A methionine at the very end of the target chain is the most distinctive residue of this site, lying against a run of side chains from the binder's third helix. The target is a GntR family transcriptional regulator from Bacillota, and the binder is a helical minibinder of 93 residues.

Target sequence: MIDYKNTSLANQVFAAIEKNILTGVYPAGEPISEPRLSAELGVSRTPIREAITRLEAERLIKQTSSGMIVVGISKKDVEEMYAVKKAMEPYATELAVKNMSAEGLEKLREILEQQEFYVTKSNAEKIKDLDTEFHDIIYSESASPTLESILSPLHHKLMRFRKVSLQFSDRSTQSVEEHKQLFEAIEAGDAQKAKELMAEHVNNACKNIMGGM

Starting binder sequence: SKKELARLRKKLEKLRKELVRVLSELEEYVAKGNKDKKELERIKKEFDKVAKEFEKTLKKFSKYGDSEEVWQFKVTLFASKLVFQELVQAVEQ

The predicted pose of the binder on its target:
């Protein structure tokens, strides 16, 4: 479905292919090709190729000697992404507190206030979009391009997965309460407490997604 | 046994294809601007029937099946339910 807010054709093509992978129109393990996708979606090869590049980068498909095949979202990959987040995100948060700009703190406050509003509206989708923004500011404020380049793509991929696989294990309200506590520690300049709260937050998210699925 | 797991896997694959088919029927219903309430209810009943059989079969498969396969079937079921629910809400709104 085309949505005026989603902007580029390549993004719309990516979303359509991802949906088809997750719903099993394109089952894991089956071959997929540019000509097939172009014909089925009714779009030219350029947006297809751009979408494929992104799908490969996110490991939803992979190239083999026999062509492209569908991978899907593996349990092992999710486990490994959380292992990296558990190891690194608390440290990135500690650094973010020590480096926090006034602008960064204000952006975190605004995002949290919006999340709290959407809790009152029971809008889990908006809360998840804002979660991505919240974490990205923490990564940016860590002042570590290395940590940001590792953590941001992992978090983005996990949040997209949660958006398409949720319903029976939704933790959006709990996540916002955790963000509130984390923000309070950040605002107080308590780097050690913020580090501990982020470690707990990441662990809770991991338990939720692994237990709910 | 290996034979029982293979039978359950084959059944899940067949039910996955049926989920895809019912989703396609609803997508076509939406795309054509169809307003036939009886046809919508038929599609909803068919989806519920297939989804319930998929869940039942997956529960049996999950006891001894490979954890990555179980995970993929669960993702398929959840994503299919979400897409179906969104399409129905769009029509009924």
């Amino acid at each position: 479905m085309i949505d005026y807010k989603n902007t580029s054709l390549a993004n719309q093509v990516f979303a359509a292919i991802e949906k088809n992978i997750l719903t099993g129109v394109y089952p894991a393990g089956e071959p997929i090709s540019e000509p097939r996708l172009s014909a089925e979606l009714g779009v030219s090869r350029t947006p297809i190729r751009e979408a494929i590049t992104r799908l490969e980068a996110e490991r939803l498909i992979k190239q083999t000697s026999s062509g492209m095949i569908v991978v899907g979202i593996s349990k092992k990959d999710v486990e490994e992404m959380y292992a990296v987040k558990k190891a690194m995100e608390p440290y990135a948060t500690e650094l973010a507190v020590k480096n926090m700009s006034a602008e960064g703190l204000e952006k975190l406050r605004e995002i949290l206030e919006q999340q709290e509003f959407y809790v009152t509206k029971s809008n889990a989708e908006k809360i998840k979009d804002l979660d991505t923004e919240f974490h990205d500011i923490i990564y940016s404020e860590s002042a570590s391009p290395t940590l940001e380049s590792i953590l941001s793509p992992l978090h983005h991929k996990l949040m997209r997965f949660r958006k398409v696989s949720l319903q029976f294990s939704d933790r959006s309200t709990q996540s916002v309460e955790e963000h509130k506590q984390l923000f309070e520690a950040i605002e107080a300049g308590d780097a050690q407490k913020a580090k501990e709260l982020m470690a707990e937050h990441v662990n809770n998210a991991c338990k939720n997604i692994m237990g709910g699925m | 046994s290996k034979k029982e797991l293979a039978r359950l896997r084959k059944k899940l694959e067949k039910l996955r294809k049926e989920l895809v088919r019912v989703l396609s029927e609803l997508e076509e219903y939406v795309a054509k601007g169809n307003k036939d309430k009886k046809e919508l209810e038929r599609i909803k009943k068919e989806f519920d029937k297939v989804a319930k059989e998929f869940e039942k079969t997956l529960k049996k498969f999950s006891k001894y099946g490979d954890s990555e396969e179980v995970w993929q079937f669960k993702v398929t079921l959840f994503a299919s339910k979400l897409v179906f629910q969104e399409l129905v809400q769009a029509v009924e709104q």

All structures here are computed predictions, and each outcome comes from evaluating the modelled interface, with nothing measured.

That methionine, Met213, meets binder Trp71, Lys74, Val75 and Phe78. Helix 3 also hydrogen-bonds to the target backbone through Glu68, Trp71 and Gln72, while Ala79, Leu82 and Val83 extend its packing face. On binder helix 1, Arg16, Val20 and Leu23 lie along the target stretch from Thr23 to Pro27, and Glu27 pairs with target Lys19. Each variant is compared with the parent sequence, meaning the best design up to that point.

## Variant 1: positions 22 and 78

Binder Val22 to Ala and Phe78 to Met are together favored by the calculation. Position 22 has no lasting contact with the target in either form. The Phe78 ring rests against target Phe168 and Met213, whereas the more flexible methionine only grazes Val164. Less packing does not explain a gain, and neither substitution can be credited alone. Both are carried forward into the parent sequence.

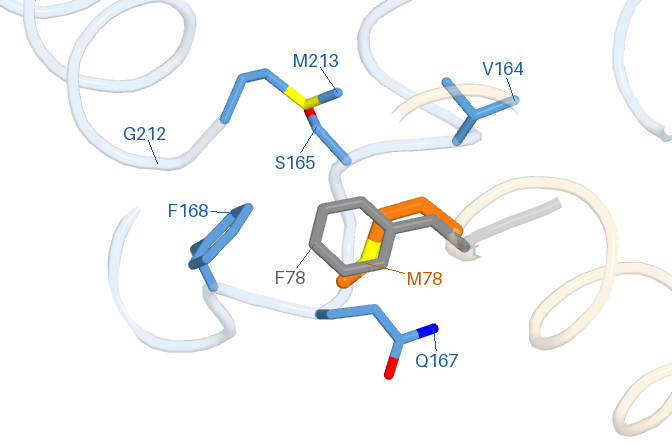
Binder Phe78 to Met, with the old side chain in gray, the new one in orange, and target residues including Val164, Phe168 and Met213 in blue. Only one of the repeated predictions is pictured each time, with dashes for its possible hydrogen bonds; a bond that most other predictions lack is treated as absent in the text.

## Variant 2: positions 23 and 68

Binder Leu23 to Phe with Glu68 to Tyr is strongly disfavored. No reliable binding arrangement emerges, so we can reason only from the parent sequence. There, Leu23 touches target Thr23, and Glu68 lies against target Ser74 and Lys75 while hydrogen-bonding to the backbone of Lys75 and Lys76. A carboxylate suits the exposed amides at the start of a helix, a role tyrosine probably fills poorly, though the bulkier Phe23 may also contribute.

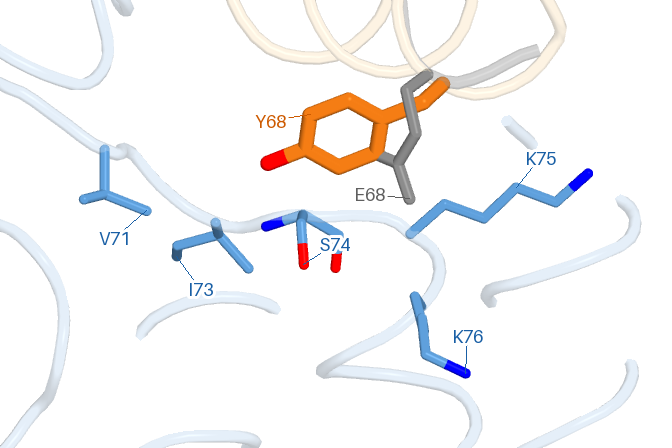
Binder Glu68 to Tyr, overlaid on the parent's pose, near target Ser74, Lys75 and Lys76.

## Variant 3: positions 75 and 86

The calculation strongly disfavors binder Val75 to Glu combined with Glu86 to Asp, and cannot place the binder with confidence. Val75 normally sits against target Phe161 and Met213, and burying a charge between these nonpolar groups is likely to be costly. Glu86 lies near the similarly charged target Glu125, and aspartate keeps that negative charge.

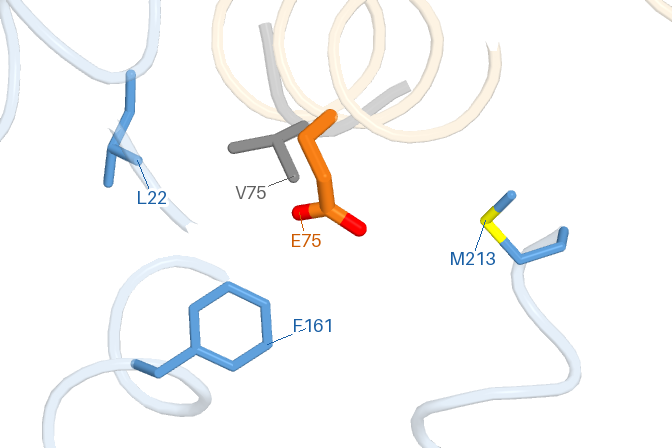
Binder Val75 to Glu beside target Leu22, Phe161 and Met213.

## Variant 4: position 80

A single substitution, binder Ser80 to Asp, is strongly disfavored and leaves the docking uncertain. The serine only brushes target Thr23, so lost contact hardly accounts for so large an effect. More plausibly, a larger, charged group has too little room or too little water at this edge of the interface.

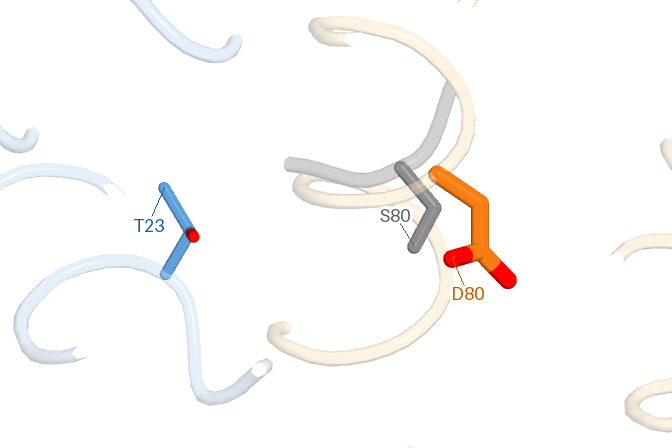
Binder Ser80 to Asp next to target Thr23.

## Variant 5: positions 23, 74, 75 and 86

Here the binder takes Leu23 to Ile, Lys74 to Phe, Val75 to Thr and Glu86 to Val, a set disfavored by a wide margin. The model offers no dependable complex. In the parent sequence, Lys74 lies along target Met213 and hydrogen-bonds to its backbone, a bond that a phenyl ring cannot make. Threonine brings a hydroxyl toward target Phe161, and isoleucine changes the shape facing Thr23. Any relief from removing the charge near target Glu125 appears to be outweighed.

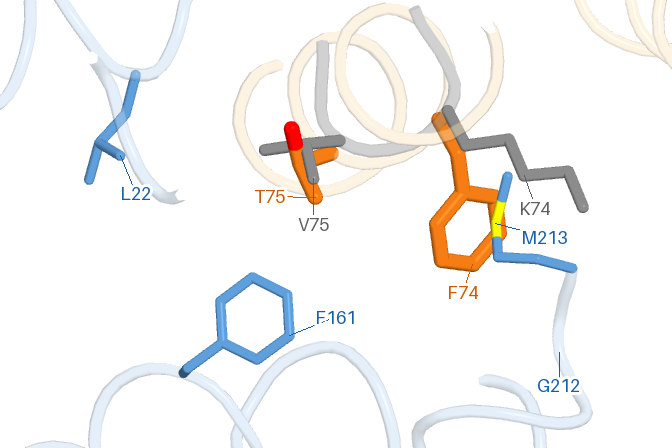
Binder Val75 to Thr and Lys74 to Phe, with target Leu22, Phe161, Gly212 and Met213.

## Variant 6: positions 16, 68, 79 and 86

Binder Arg16 to Ile, Glu68 to Pro, Ala79 to Asp and Glu86 to Gln are heavily disfavored as a group, and the binder's position is unresolved. Several causes are possible. Isoleucine cannot reproduce the arginine's hydrogen bond to the backbone of target Gly24, and proline has no carboxylate to offer the backbone of Lys75 and Lys76. Aspartate puts a charge where alanine nestles among target Leu22, Thr23 and Val164.

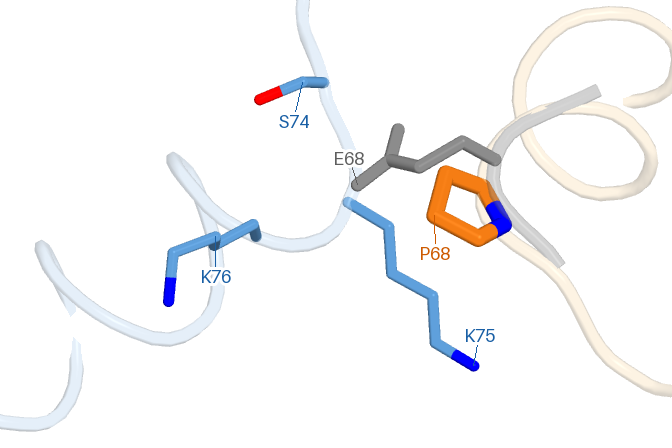
Binder Glu68 to Pro, superimposed on the parent's pose, with target Ser74, Lys75 and Lys76.

## Variant 7: positions 27 and 75

Pairing binder Glu27 to Tyr with Val75 to Tyr gives a variant that the calculation strongly disfavors and cannot dock reliably. The first substitution removes the charge that pairs with target Lys19. The second puts a large ring where a compact valine fits against target Phe161 and Met213, which may crowd the interface. Either could be responsible.

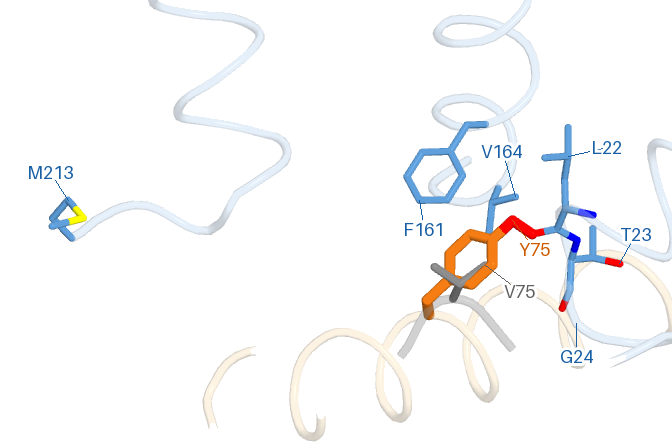
Binder Val75 to Tyr among target residues including Leu22, Phe161, Val164 and Met213.

## Variant 8: positions 67 and 81

With Ser67 to Tyr and Lys81 to Ser, the binder is strongly disfavored. Tyr67 leans against target Lys75 in place of the serine's hydrogen bond, and Ser81 gives up the lysine's faint contact with target Gln167. Elsewhere, binder Val83 loses its packing against target Thr23. That distant loss suggests a small shift of helix 3, though we cannot assign it to one substitution.

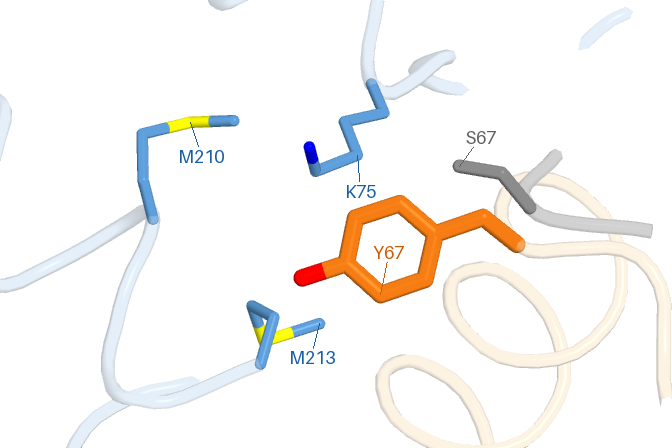
Binder Ser67 to Tyr near target Lys75, Met210 and Met213.

## Variant 9: positions 71, 80, 83 and 85

The calculation heavily disfavors binder Trp71 to Leu, Ser80 to Phe, Val83 to Met and Gln85 to Met, returning no trustworthy arrangement. Trp71 contacts target Ser74, Lys75, Val78, Phe161, Met210 and Met213, and hydrogen-bonds to the backbone of Ile73. Leucine can neither span that pocket nor donate a side-chain hydrogen bond. This is a likely cause, but added bulk at positions 80 and 83 near target Thr23, or the change beside Gln167, could matter too.

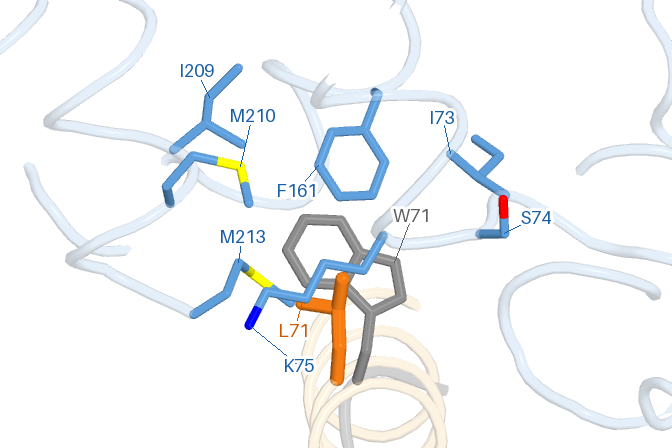
Binder Trp71 to Leu, placed on the parent's pose, with target residues including Ile73, Phe161, Met210 and Met213.

## Variant 10: positions 16, 20, 78 and 81

Binder Arg16 to Phe, Val20 to Arg, Met78 to Tyr and Lys81 to Leu are strongly disfavored, with no clear binding mode. Helix 1 gives up the arginine that bonds to the backbone of target Gly24, and gains a charge where valine meets target Val25. Met78 and Lys81 make only glancing contacts with target Val164 and Gln167, respectively, so they have less to lose, although their replacements might still interfere.

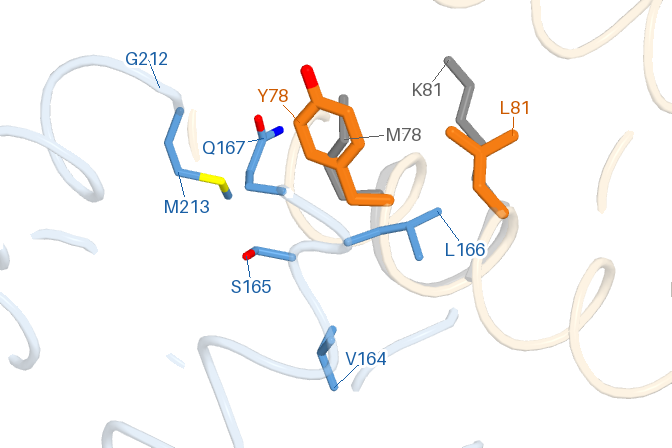
Binder Met78 to Tyr and Lys81 to Leu, with target residues including Val164, Gln167 and Met213.

## Variant 11: positions 16, 71, 72 and 78

Combining binder Arg16 to Tyr, Trp71 to Met, Gln72 to Leu and Met78 to Asn is disfavored by a large margin, and the complex is too uncertain to read. In the parent sequence, Trp71 and Gln72 both hydrogen-bond to the backbone of target Ile73, which methionine and leucine side chains cannot do. The arginine facing target Gly24 also goes, and position 78 turns polar beside Val164. Lost backbone recognition is a reasonable, unproven explanation.

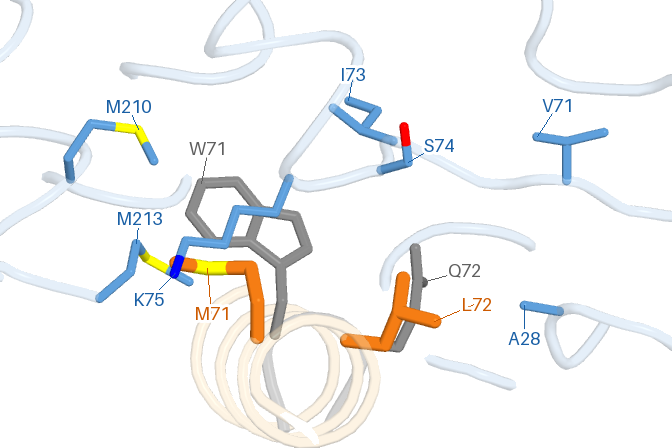
Binder Trp71 to Met and Gln72 to Leu, overlaid on the parent's pose, near target Ala28, Ile73, Met210 and Met213.

## Variant 12: position 82

Binder Leu82 to Gly, on its own, is strongly favored by the calculation. Leucine presses against target Lys163 and Val164, while glycine only skims Val164 and Gln167. Glycine usually costs both packing and helix stability, so the contacts alone do not explain the gain. One inference is that removing the side chain lets helix 3 settle more comfortably against the target helix. Gly82 joins Ala22 and Met78 in the parent sequence.

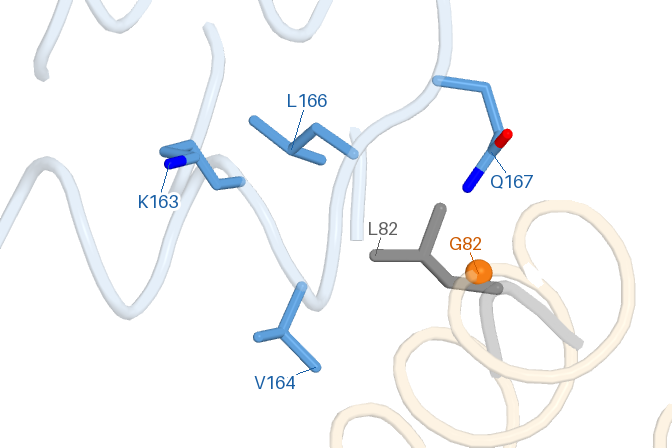
Binder Leu82 to Gly facing target Lys163, Val164, Leu166 and Gln167.

## Variant 13: positions 16, 67, 68 and 74

Binder Arg16 to Lys, Ser67 to Gln, Glu68 to Asp and Lys74 to His are together strongly disfavored. Lys16 and Asp68 keep their predecessors' charges but lose all steady target contact, including the backbone hydrogen bonds, which suggests that reach and geometry matter here. His74 still touches target Met213 without bonding to its backbone, and binder Val75 loses contact with that methionine. Gln67, like serine, only grazes target Lys75. New contacts from binder Gln85 to target Gln167 and from binder Glu86 to target Lys19 do not compensate.

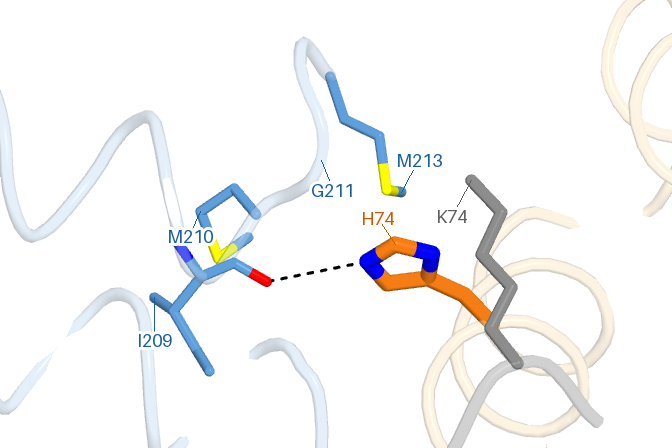
Binder Lys74 to His beside target Ile209, Met210, Gly211 and Met213.

## Variant 14: position 27

The calculation strongly disfavors binder Glu27 to Leu and finds no convincing placement for it. Leucine cannot form the glutamate's salt bridge with target Lys19. Because this substitution stands alone, it is the clearest evidence that the charge pair matters, and it agrees with the tyrosine at this position in variant 7.

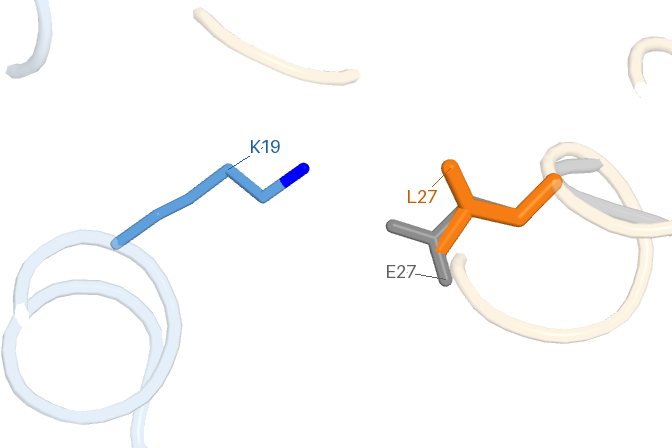
Binder Glu27 to Leu, superimposed on the parent's pose, opposite target Lys19.

## Variant 15: positions 18, 21, 67 and 79

Binder Glu18 to Lys, Arg21 to Lys, Ser67 to Glu and Ala79 to His are favored as a set. Positions 18 and 21 make no persistent target contact before or after. Glu67 turns a marginal contact with target Lys75 into a salt bridge. His79 keeps alanine's packing against target Leu22 and Thr23, reaches Phe161 and Val164, and hydrogen-bonds to the Phe161 backbone. Unlike the aspartate of variant 6, histidine can readily stay neutral in such surroundings.

Elsewhere, binder Lys81 gains contact with target Phe168, and binder Glu86 exchanges its closeness to target Glu125 for a salt bridge with Lys163. Glu67 and His79 are plausible contributors, but neither is tested alone. All four substitutions are kept.

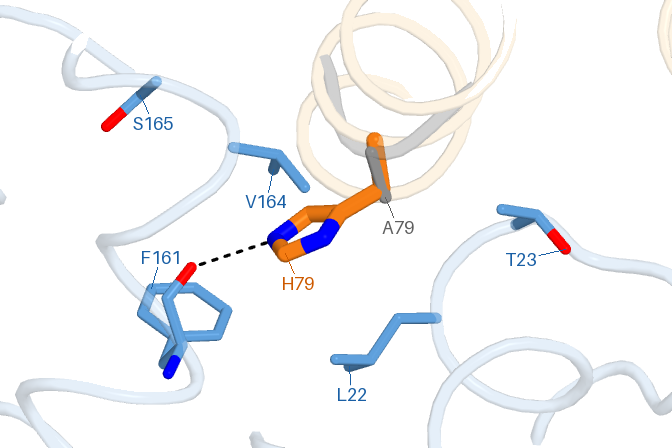
Binder Ala79 to His among target Leu22, Thr23, Phe161, Val164 and Ser165.

## What this target asks of a binder

Variant 15 is the best design overall, strongly favored over the start and with a confidently predicted interface. It carries Glu18 to Lys, Arg21 to Lys, Val22 to Ala, Ser67 to Glu, Phe78 to Met, Ala79 to His and Leu82 to Gly.

Final binder sequence: SKKELARLRKKLEKLRKKLVKALSELEEYVAKGNKDKKELERIKKEFDKVAKEFEKTLKKFSKYGDEEEVWQFKVTLMHSKGVFQELVQAVEQ

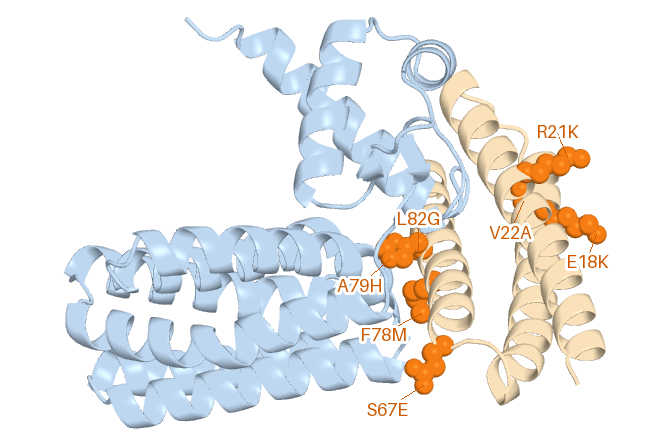
The whole final complex, with the target in pale blue, the binder in pale orange, and side chains that differ from the start as orange spheres.

The predictions favor a closely fitted core on binder helix 3. Tryptophan at 71 and a compact nonpolar residue at 75 cover target Phe161 and Met213, with methionine at 78 and histidine at 79 alongside. Glycine at 82 is the only improvement isolated by a single substitution, and in the final model its backbone hydrogen-bonds to target Gln167.

Around this core, the favored designs keep binder Arg16, Glu68 and Gln72, which reach the target backbone, and Lys74, which lies against target Met213. Binder glutamates at 27, 67 and 86 pair with target Lys19, Lys75 and Lys163, respectively, with the most direct evidence at 27.

The calculation disfavors leucine at binder position 27 and aspartate at 80. On the weaker evidence of combined substitutions, it also argues against polar or bulky residues at 75, a negative charge at 79, smaller residues at 71, and even charge-preserving replacements at 16 and 68.